Mutations in a minibinder against Streptomyces DsbA

The target was disulfide bond formation protein DsbA from Streptomyces, or possibly one domain of it: MVLDVWCELQCPDCHAALDDLRALRERYGDRLDIRLRHFPLAKHKHAHAAAQAAEEAMEQGQGWPFVEAVLARTDELGTRGEKLLLDVAGELGLDSEELDTALIDGRHLLIVDADEAEGKAIGVSGTPTYVIGGERLDGGKSQEGLRARIEEIADRLLAERA

The starting binder was: SDRFLRRMTPRELGGFALFLMDVADELRAQRGEGVTAREIVVEALRRMGASLAPDEIDQVAESFRRQQEHRRRMLREKRGEQ

Predicted starting complex, target first:
């Protein structure tokens, strides 16, 4: 089953969600496909660059390690910008030169725009926002109880398939 | 579930964006710099044997126009940095 997460890598609330995303991956494994959906917030200068870098990391096969590493350092992203993105890529052994080229030519902006447009169409207005089993859950103010609700929906859907 | 837009996968969109840049270069060489982002998108789709609804073409064209502005800005900034 799919959990879509509209997320923005410079967003402090997405940083706060990192432990829940890790716990969900551990609990469900491949039974829950957690998909990053981009929703760059206009107030965050490096949101589009981080989204593009995440997509390039996905292309190079280390998308979630990259996303997690950047989310763990959201304050640094705000001050260092693309320098942080390139440093994280290097730490993970990615092709940093290709990632820098992708940031310059904007090849992933179509994906970022498509995710943002879909998010807006279904009522996403902030980050993180989760969609699972047709239910939209807003995590933009508090993570409390949110993972438990996601688990409740996921467990119900898994039981219905059994 | 129904979606509001027919979309390529993220991998397909990445490849499509690179293809759009190639088609843009070719059309501008043939027809001049007045070629619009929409004309580029339409030609790229024709070469692929693909189609999109008119409003989806407009959305892709606007996104590609923004990508092209971004690229021009980034290249100016890198050159000015040197």
């Amino acid at each position: 089953m799919v959990l879509d997460v509209w997320c923005e890598l410079q967003c402090p609330d997405c940083h706060a969600a990192l432990d829940d995303l890790r716990a969900l991956r551990e609990r469900y494994g491949d039974r829950l496909d957690i998909r990053l959906r981009h929703f760059p917030l206009a107030k965050h200068k490096h949101a589009h660059a981080a989204a593009q870098a995440a997509e390039e990391a996905m292309e190079q096969g280390q998308g979630w390690p990259f996303v997690e590493a950047v989310l763990a350092r959201t304050d640094e992203l705000g001050t260092r910008g693309e320098k942080l993105l390139l440093d994280v890529a290097g730490e993970l052994g990615l092709d940093s030169e290709e990632l820098d080229t992708a940031l310059i030519d904007g090849r992933h902006l179509l994906i970022v725009d498509a995710d943002e447009a879909e998010g807006k169409a279904i009522g996403v207005s902030g980050t993180p926002t989760y969609v699972i089993g047709g239910e939209r859950l807003d995590g933009g103010k508090s993570q409390e109880g949110l993972r438990a609700r996601i688990e409740e929906i996921a467990d119900r859907l898994l039981a219905e398939r059994a | 579930s129904d979606r509001f837009l027919r979309r390529m996968t993220p991998r397909e969109l990445g490849g499509f964006a690179l293809f759009l840049m190639d088609v843009a270069d070719e059309l501008r060489a043939q027809r001049g710099e007045g070629v619009t982002a929409r004309e580029i998108v339409v030609e790229a789709l024709r070469r692929m044997g693909a189609s999109l609804a008119p409003d989806e073409i407009d959305q892709v064209a606007e996104s590609f126009r923004r990508q092209q502005e971004h690229r021009r800005r980034m290249l100016r900034e890198k050159r000015g940095e040197q």

All structures, and all gains, losses and neutral outcomes, were computed rather than measured.

1. Alanine in place of the binder's Phe4 lowered predicted affinity. Neither side chain at this loop position made a lasting contact with the target. Elsewhere, binder Leu13 gained contact with target Leu110, while binder His70 left target Leu109. Any effect was presumably indirect, and the starting design remained the current lead.

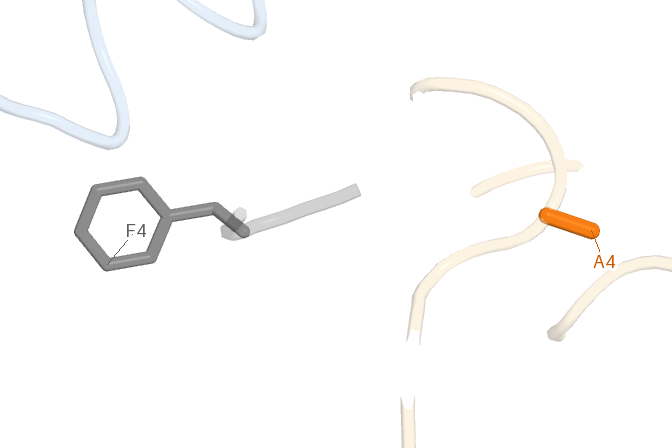
Alanine in place of Phe4, with the old binder overlaid on the new pose and no target residue near enough to draw; close-ups show old side chains gray, new ones orange and target residues blue. Throughout, dashed lines are the polar contacts of just the one model drawn; the text goes by what most predictions agree on, which may be fewer bonds.

2. With histidine in place of Gln67 and glutamine in place of Arg71, both in binder helix 3, predicted affinity fell sharply. His67 still lay against target Gly106 and Leu109, but its hydrogen bond went to the backbone of Ile104 instead of Asp105. Arg71 had rested on that acidic aspartate, whereas neutral Gln71 only grazed Ile104. Binder Met21 and Leu75 also lost their target contacts. A looser hold around Asp105 may explain the result, though neither mutation could be blamed alone.

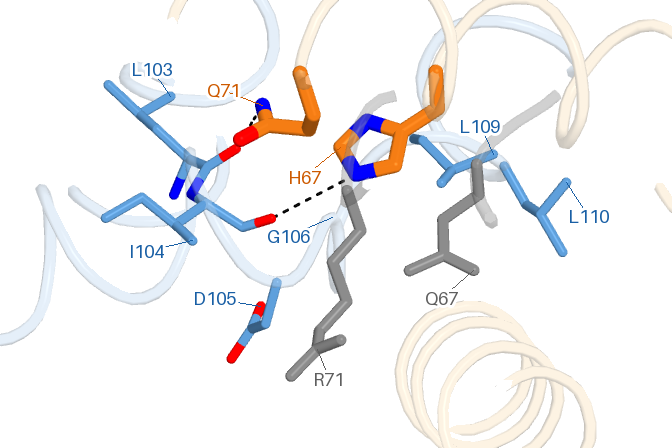
Histidine in place of Gln67 and glutamine in place of Arg71, with target Ile104, Asp105, Gly106 and Leu109.

3. A variant with tyrosine in place of both Pro10 in helix 1 and Arg66 in helix 3 was disfavored by the calculation. Tyr10 kept the proline's contact with target Ile111 and added hydrogen bonds to target Arg37 and Asp115. Tyr66 lay against target Leu109 but offered Asp113 a hydrogen bond where arginine had formed a salt bridge, and binder Ser63 lost hold of the same aspartate. Poorer pairing with that carboxylate may have outweighed the gains.

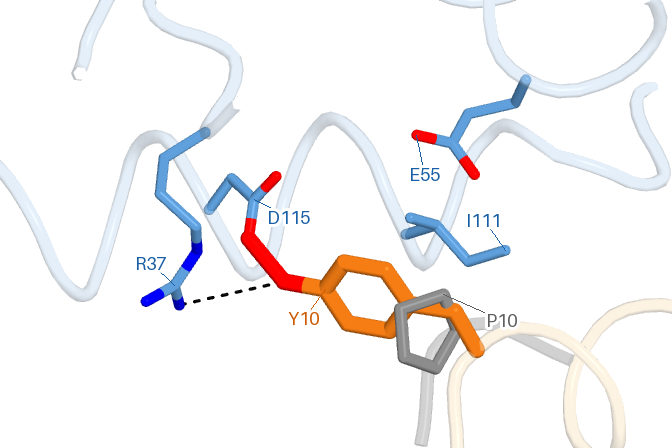
Tyrosine in place of Pro10, with target Arg37, Glu55, Ile111 and Asp115.

4. Valine in place of Arg7, together with lysine in place of Arg11, was predicted to be harmless. Loop position 7 had no stable partner on the target before or after. In helix 1, Lys11 kept the positive charge and settled against target Glu59, which arginine had only brushed. Binder Phe4 and Leu13 picked up nonpolar contacts without evident benefit, and the mutations were not kept.

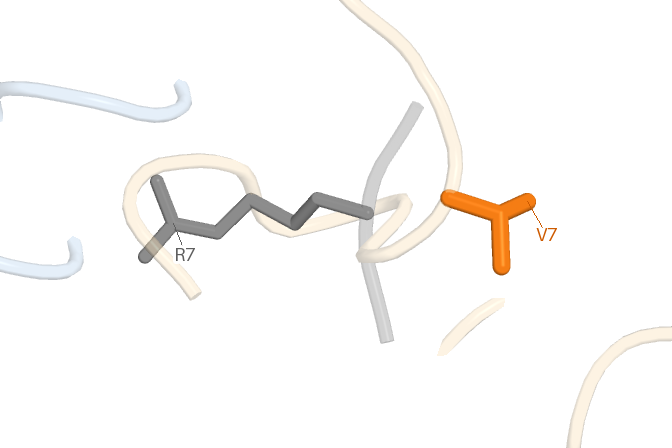
Valine in place of Arg7, with the old binder overlaid on the new pose and no target residue within drawing range.

5. Aspartate in place of Leu18 in helix 1 and tryptophan in place of Gln67 in helix 3 were strongly disfavored by the calculation. Leu18 had leaned on target Arg107, while Gln67 had hydrogen-bonded to the target backbone at Asp105. The variant could not be placed reliably, so its contacts were unknown. A charge at a nonpolar contact or a bulky ring beside the backbone could each have been responsible.

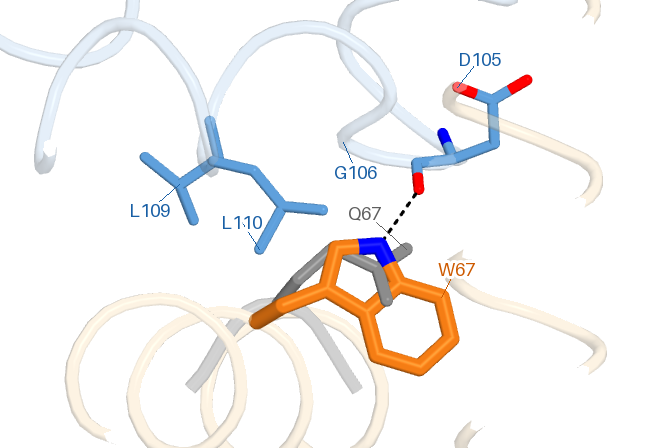
Tryptophan in place of Gln67, with target Asp105, Gly106, Leu109 and Leu110.

6. Predicted affinity was lower with leucine in place of Phe16 in helix 1 and histidine in place of Met74 in helix 3. The new side chains kept their respective target partners, Leu110 and Ile104, but the binder shifted. Its Gln67 and His70 lost their hydrogen bonds to the target backbone at Asp105 and Leu103, and Gln67 bonded to target Gln52 instead. This appeared to be a poor exchange, although either mutation could have prompted it.

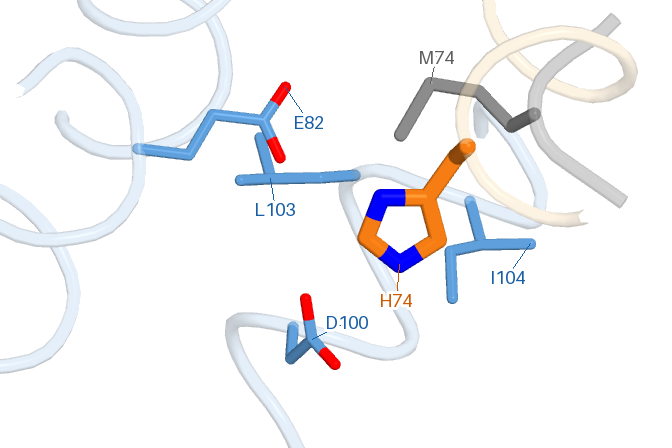
Histidine in place of Met74, with target Glu82, Asp100, Leu103 and Ile104.

7. Isoleucine in place of Ala17 in helix 1, paired with tyrosine in place of Leu75 in helix 3, was predicted to be very harmful. Ile17 kept the contact with target Arg107 and also reached Leu110, while Tyr75 stayed on target Ile104. Binder Ser63, however, lost its hydrogen bond and packing with target Asp113. The added bulk may have disturbed the seating of the helices, but the contacts did not fully explain so large an effect.

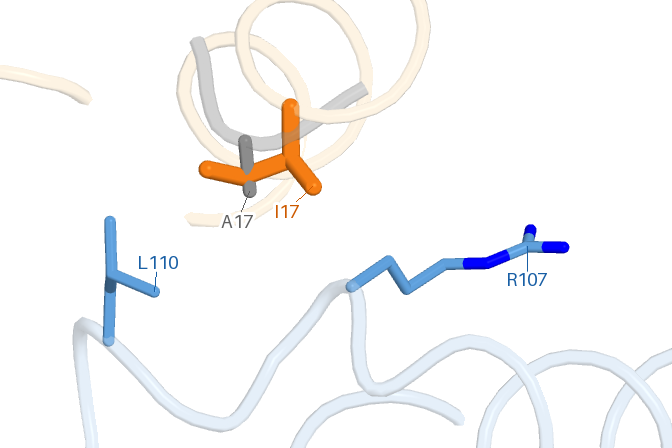
Isoleucine in place of Ala17, with target Arg107 and Leu110.

8. Tyrosine in place of Phe4 and leucine in place of Arg7 left predicted affinity about the same. Neither loop position engaged the target consistently, before or after, so adding a hydroxyl group and removing a charge apparently mattered little there. The current lead was unchanged.

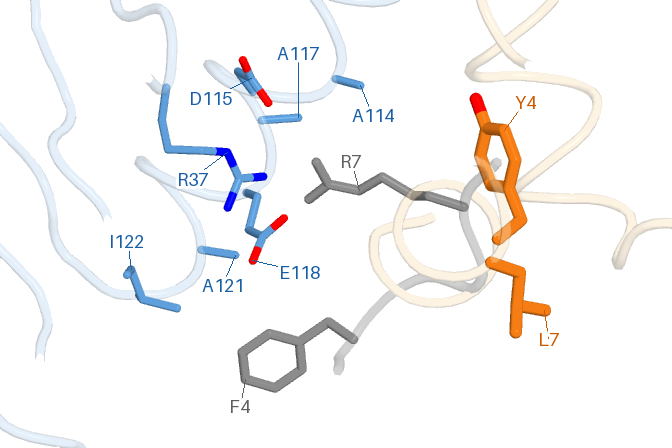
Tyrosine in place of Phe4 and leucine in place of Arg7, with target residues including Arg37, Ala114, Asp115 and Glu118.

9. The calculation was indifferent to lysine in place of Arg3. This mutation preserved the positive charge at a binder loop position where neither residue had a persistent target contact. It was not carried forward.

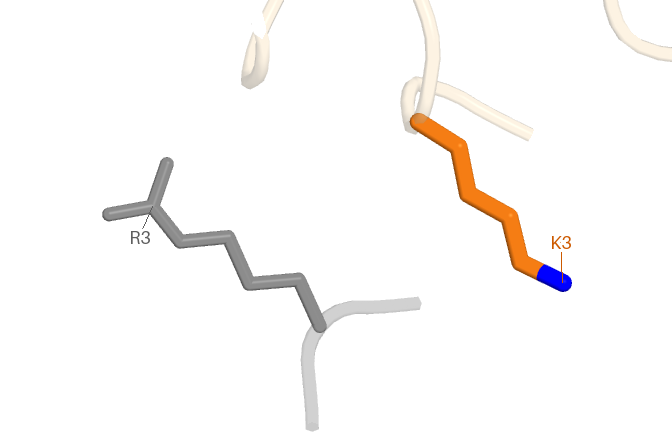
Lysine in place of Arg3, with the old binder overlaid on the new pose and no target residue close enough to show.

10. With methionine in place of Leu13 in helix 1, predicted affinity rose. Leucine had touched target Ile111, whereas methionine spanned both Leu110 and Ile111, probably because its longer, flexible chain could follow that nonpolar surface. Binder Met21 also gained contact with target Arg107, and binder Gln67 with target Leu110. This variant became the current lead.

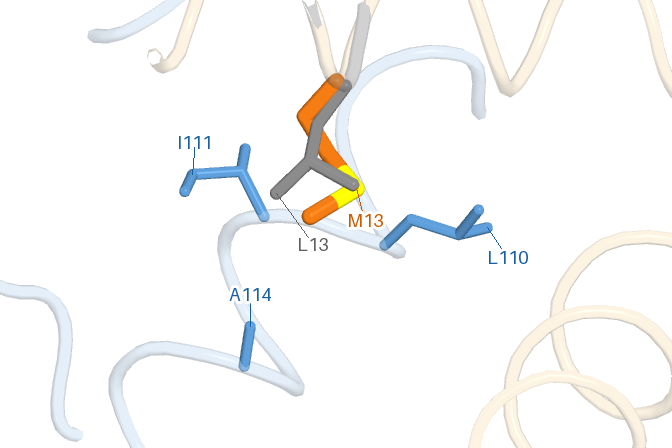
Methionine in place of Leu13, with target Leu110, Ile111 and Ala114.

11. Histidine in place of Leu5 and asparagine in place of Arg11 were together predicted to be harmful. In the loop, His5 skimmed target Arg37, Asp115 and Glu118, where leucine had lacked a regular partner. In helix 1, Asn11 brushed target Glu59 as arginine had. Removing a positive charge near acidic residues may have contributed, as may the separation of binder Met21 from target Arg107, but no clear cause emerged.

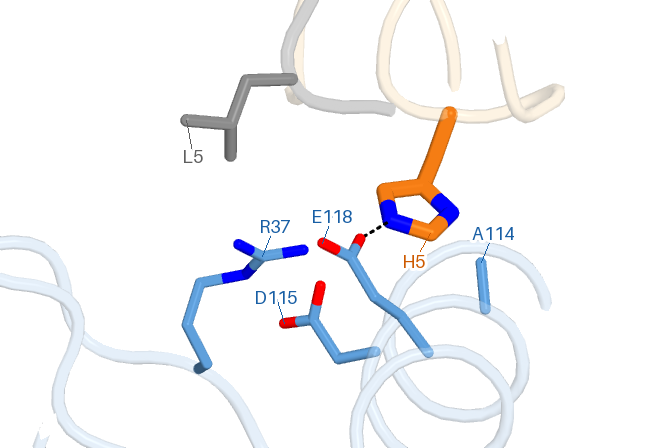
Histidine in place of Leu5, with the old binder overlaid on the new pose beside target Arg37, Ala114, Asp115 and Glu118.

12. Predicted affinity fell with leucine in place of Met74 in helix 3. Methionine had rested on target Ile104, but leucine lay against Glu82 and Leu103, and the binder moved. As in variant 6, binder Gln67 traded its hydrogen bond to the backbone of target Asp105 for one to Gln52. Nonpolar character alone therefore seemed insufficient at position 74.

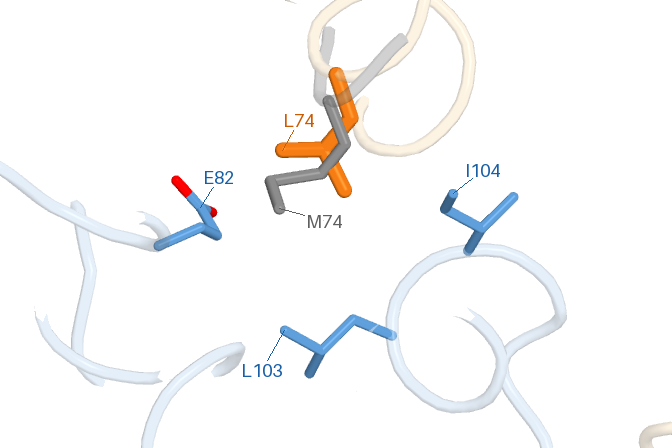
Leucine in place of Met74, with the old binder overlaid on the new pose beside target Glu82, Leu103 and Ile104.

13. Asparagine in place of Met74 was disfavored by the calculation. It kept the contact with target Ile104 and added hydrogen bonds to the backbone of Leu103 and Ile104, so the contacts alone did not explain the result. The new bonds may not have repaid the cost of stripping water from an amide. Taken with the histidine and leucine variants, this suggested a preference for methionine's long, unbranched, nonpolar chain.

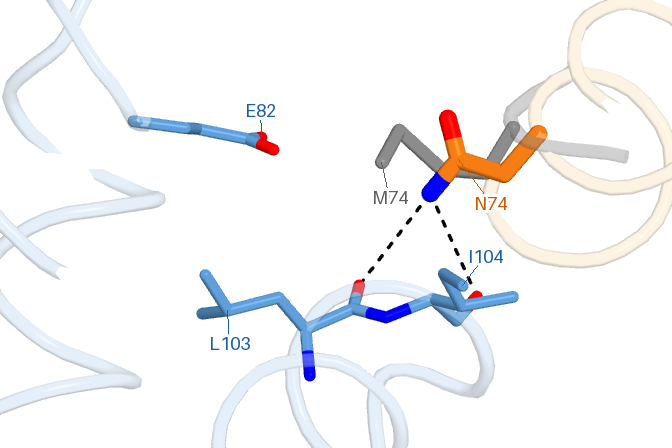
Asparagine in place of Met74, with target Glu82, Leu103 and Ile104.

14. Isoleucine in place of Ser63 and glutamine in place of Arg71, both in helix 3, gave lower predicted affinity. Ile63 met target Leu110 but lacked the hydroxyl group through which serine had bonded to target Asp113. Gln71 kept arginine's contact with target Asp105 and added Ile104, while binder Phe16 and Gln67 came away from Leu110. The missing serine hydrogen bond, also lost in variants 3 and 7, was a plausible cause, though it was not isolated.

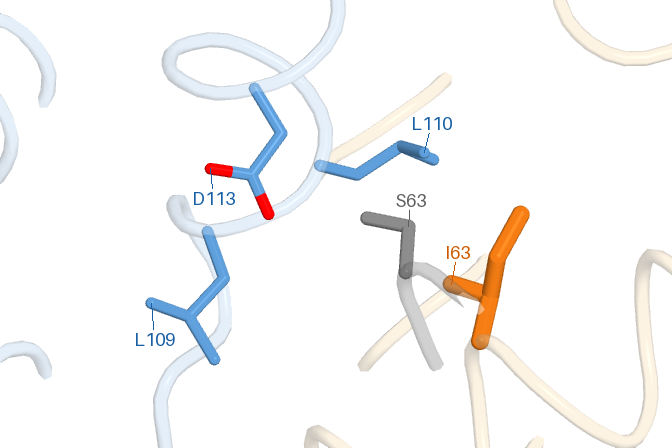
Isoleucine in place of Ser63, with target Leu109, Leu110 and Asp113.

15. With leucine in place of Met13 and glutamate in place of Phe16, both in helix 1, predicted affinity rose sharply. Met13 had covered target Leu110 and Ile111, and Phe16 had touched Leu110, yet neither new residue held a lasting contact. The binder shifted, and its Arg11 formed a salt bridge with target Glu55 and lay against Ile111. These gains apparently outweighed the approach of Arg11 to the like-charged target Arg37 and the loss of packing by binder Met21 and His70. Glutamate may have acted indirectly, by making the old seating against nonpolar Leu110 less favorable. The variant, with the original leucine restored at position 13, became the current lead.

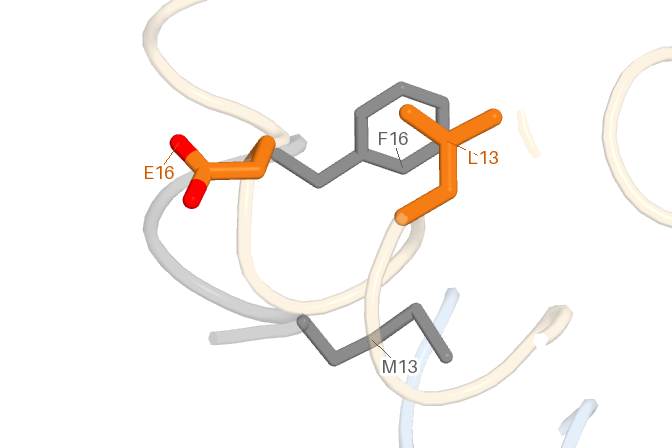
Leucine in place of Met13 and glutamate in place of Phe16, with the old binder overlaid on the new pose and no target residue near enough to draw.

16. Lysine in place of Arg66 and aspartate in place of Gln67, in helix 3, were predicted to be very harmful. Arg66 had lain along target Leu109 and formed a salt bridge with Asp113, whereas lysine, despite its equal charge, found no stable partner. Asp67 retained only Leu109, losing glutamine's other packing and its hydrogen bond to the backbone of target Asp105. Aspartate is shorter and cannot donate such a bond, which may have mattered, but the mutations were not tested separately.

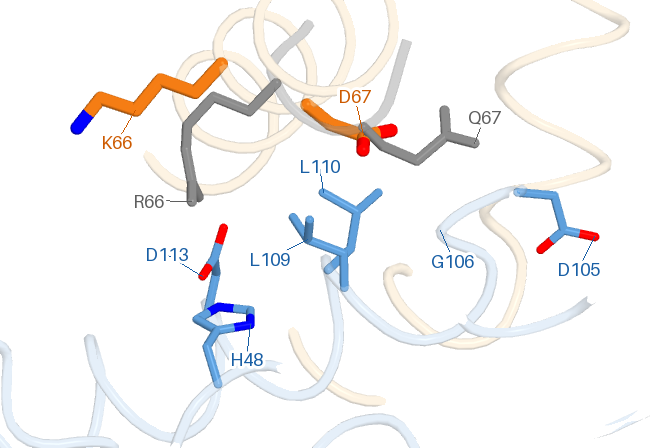
Lysine in place of Arg66 and aspartate in place of Gln67, with target Asp105, Gly106, Leu109, Leu110 and Asp113.

17. Histidine in place of Arg71 and glutamine in place of Lys78, both in helix 3, left predicted affinity essentially unchanged. His71 kept the contact with target Asp105 and added Ile104, while Gln78 only grazed the isoleucine on which lysine had rested. The small gain and loss may have balanced, and neither positive charge seemed essential. The current lead was retained.

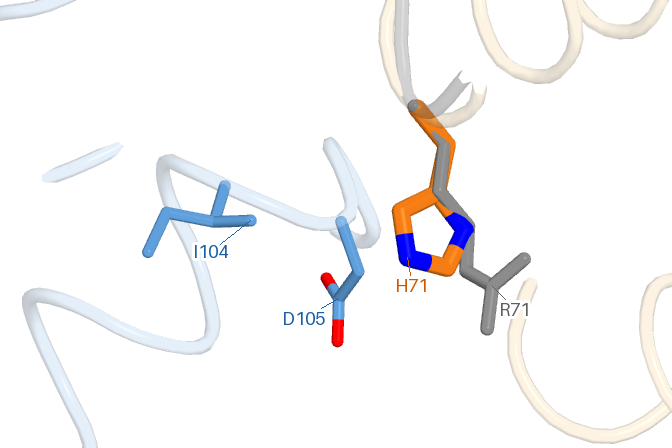
Histidine in place of Arg71, with target Ile104 and Asp105.

The best design overall was variant 15: SDRFLRRMTPRELGGEALFLMDVADELRAQRGEGVTAREIVVEALRRMGASLAPDEIDQVAESFRRQQEHRRRMLREKRGEQ

Its predicted affinity was much higher than that of the starting design, and its interface was modelled with confidence. Because position 13 had reverted, glutamate in place of Phe16 was the only net mutation, so the predicted gain over the start belonged to a residue with no lasting target contact of its own.

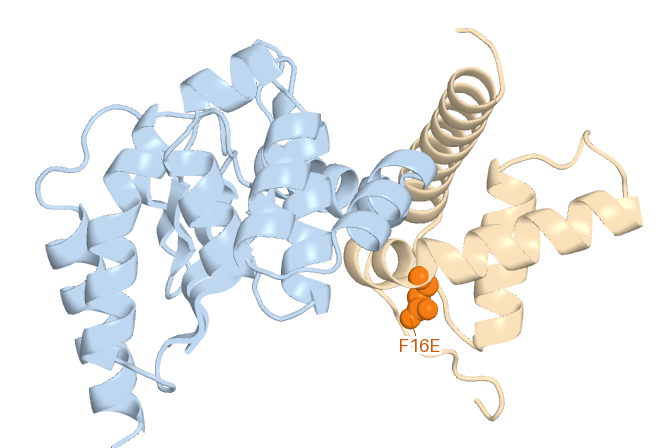
The final complex, with the target pale blue, the binder pale orange and the side chain that differs from the start as orange spheres.

Taken together, the predictions favored a binder whose helix 3 followed the target from Leu103 to Asp113. On the binder, this meant a small hydroxyl side chain at position 63 and arginine at 66 to pair with target Asp113, glutamine at 67 and histidine at 70 to hydrogen-bond to the target backbone from Leu103 to Asp105, and flexible methionine at 74 against target Ile104. Binder Phe64 covered target Leu110 in the final model. In helix 1, the favored arrangement had glutamate at 16, Ala17 and Leu18 against target Arg107, and Arg11 lying over target Ile111 while forming salt bridges with Glu55 and Asp115.

The calculation tolerated the mutations tried at binder positions 3 and 7, and histidine at 71 together with glutamine at 78. It disfavored every replacement of Met74 and every variant altered at Ser63, Arg66 or Gln67, although those three were changed only alongside other mutations. The changes to avoid, by these predictions, were those that gave up the polar contacts with target Asp113 or the backbone of Asp105, even when they added contacts elsewhere.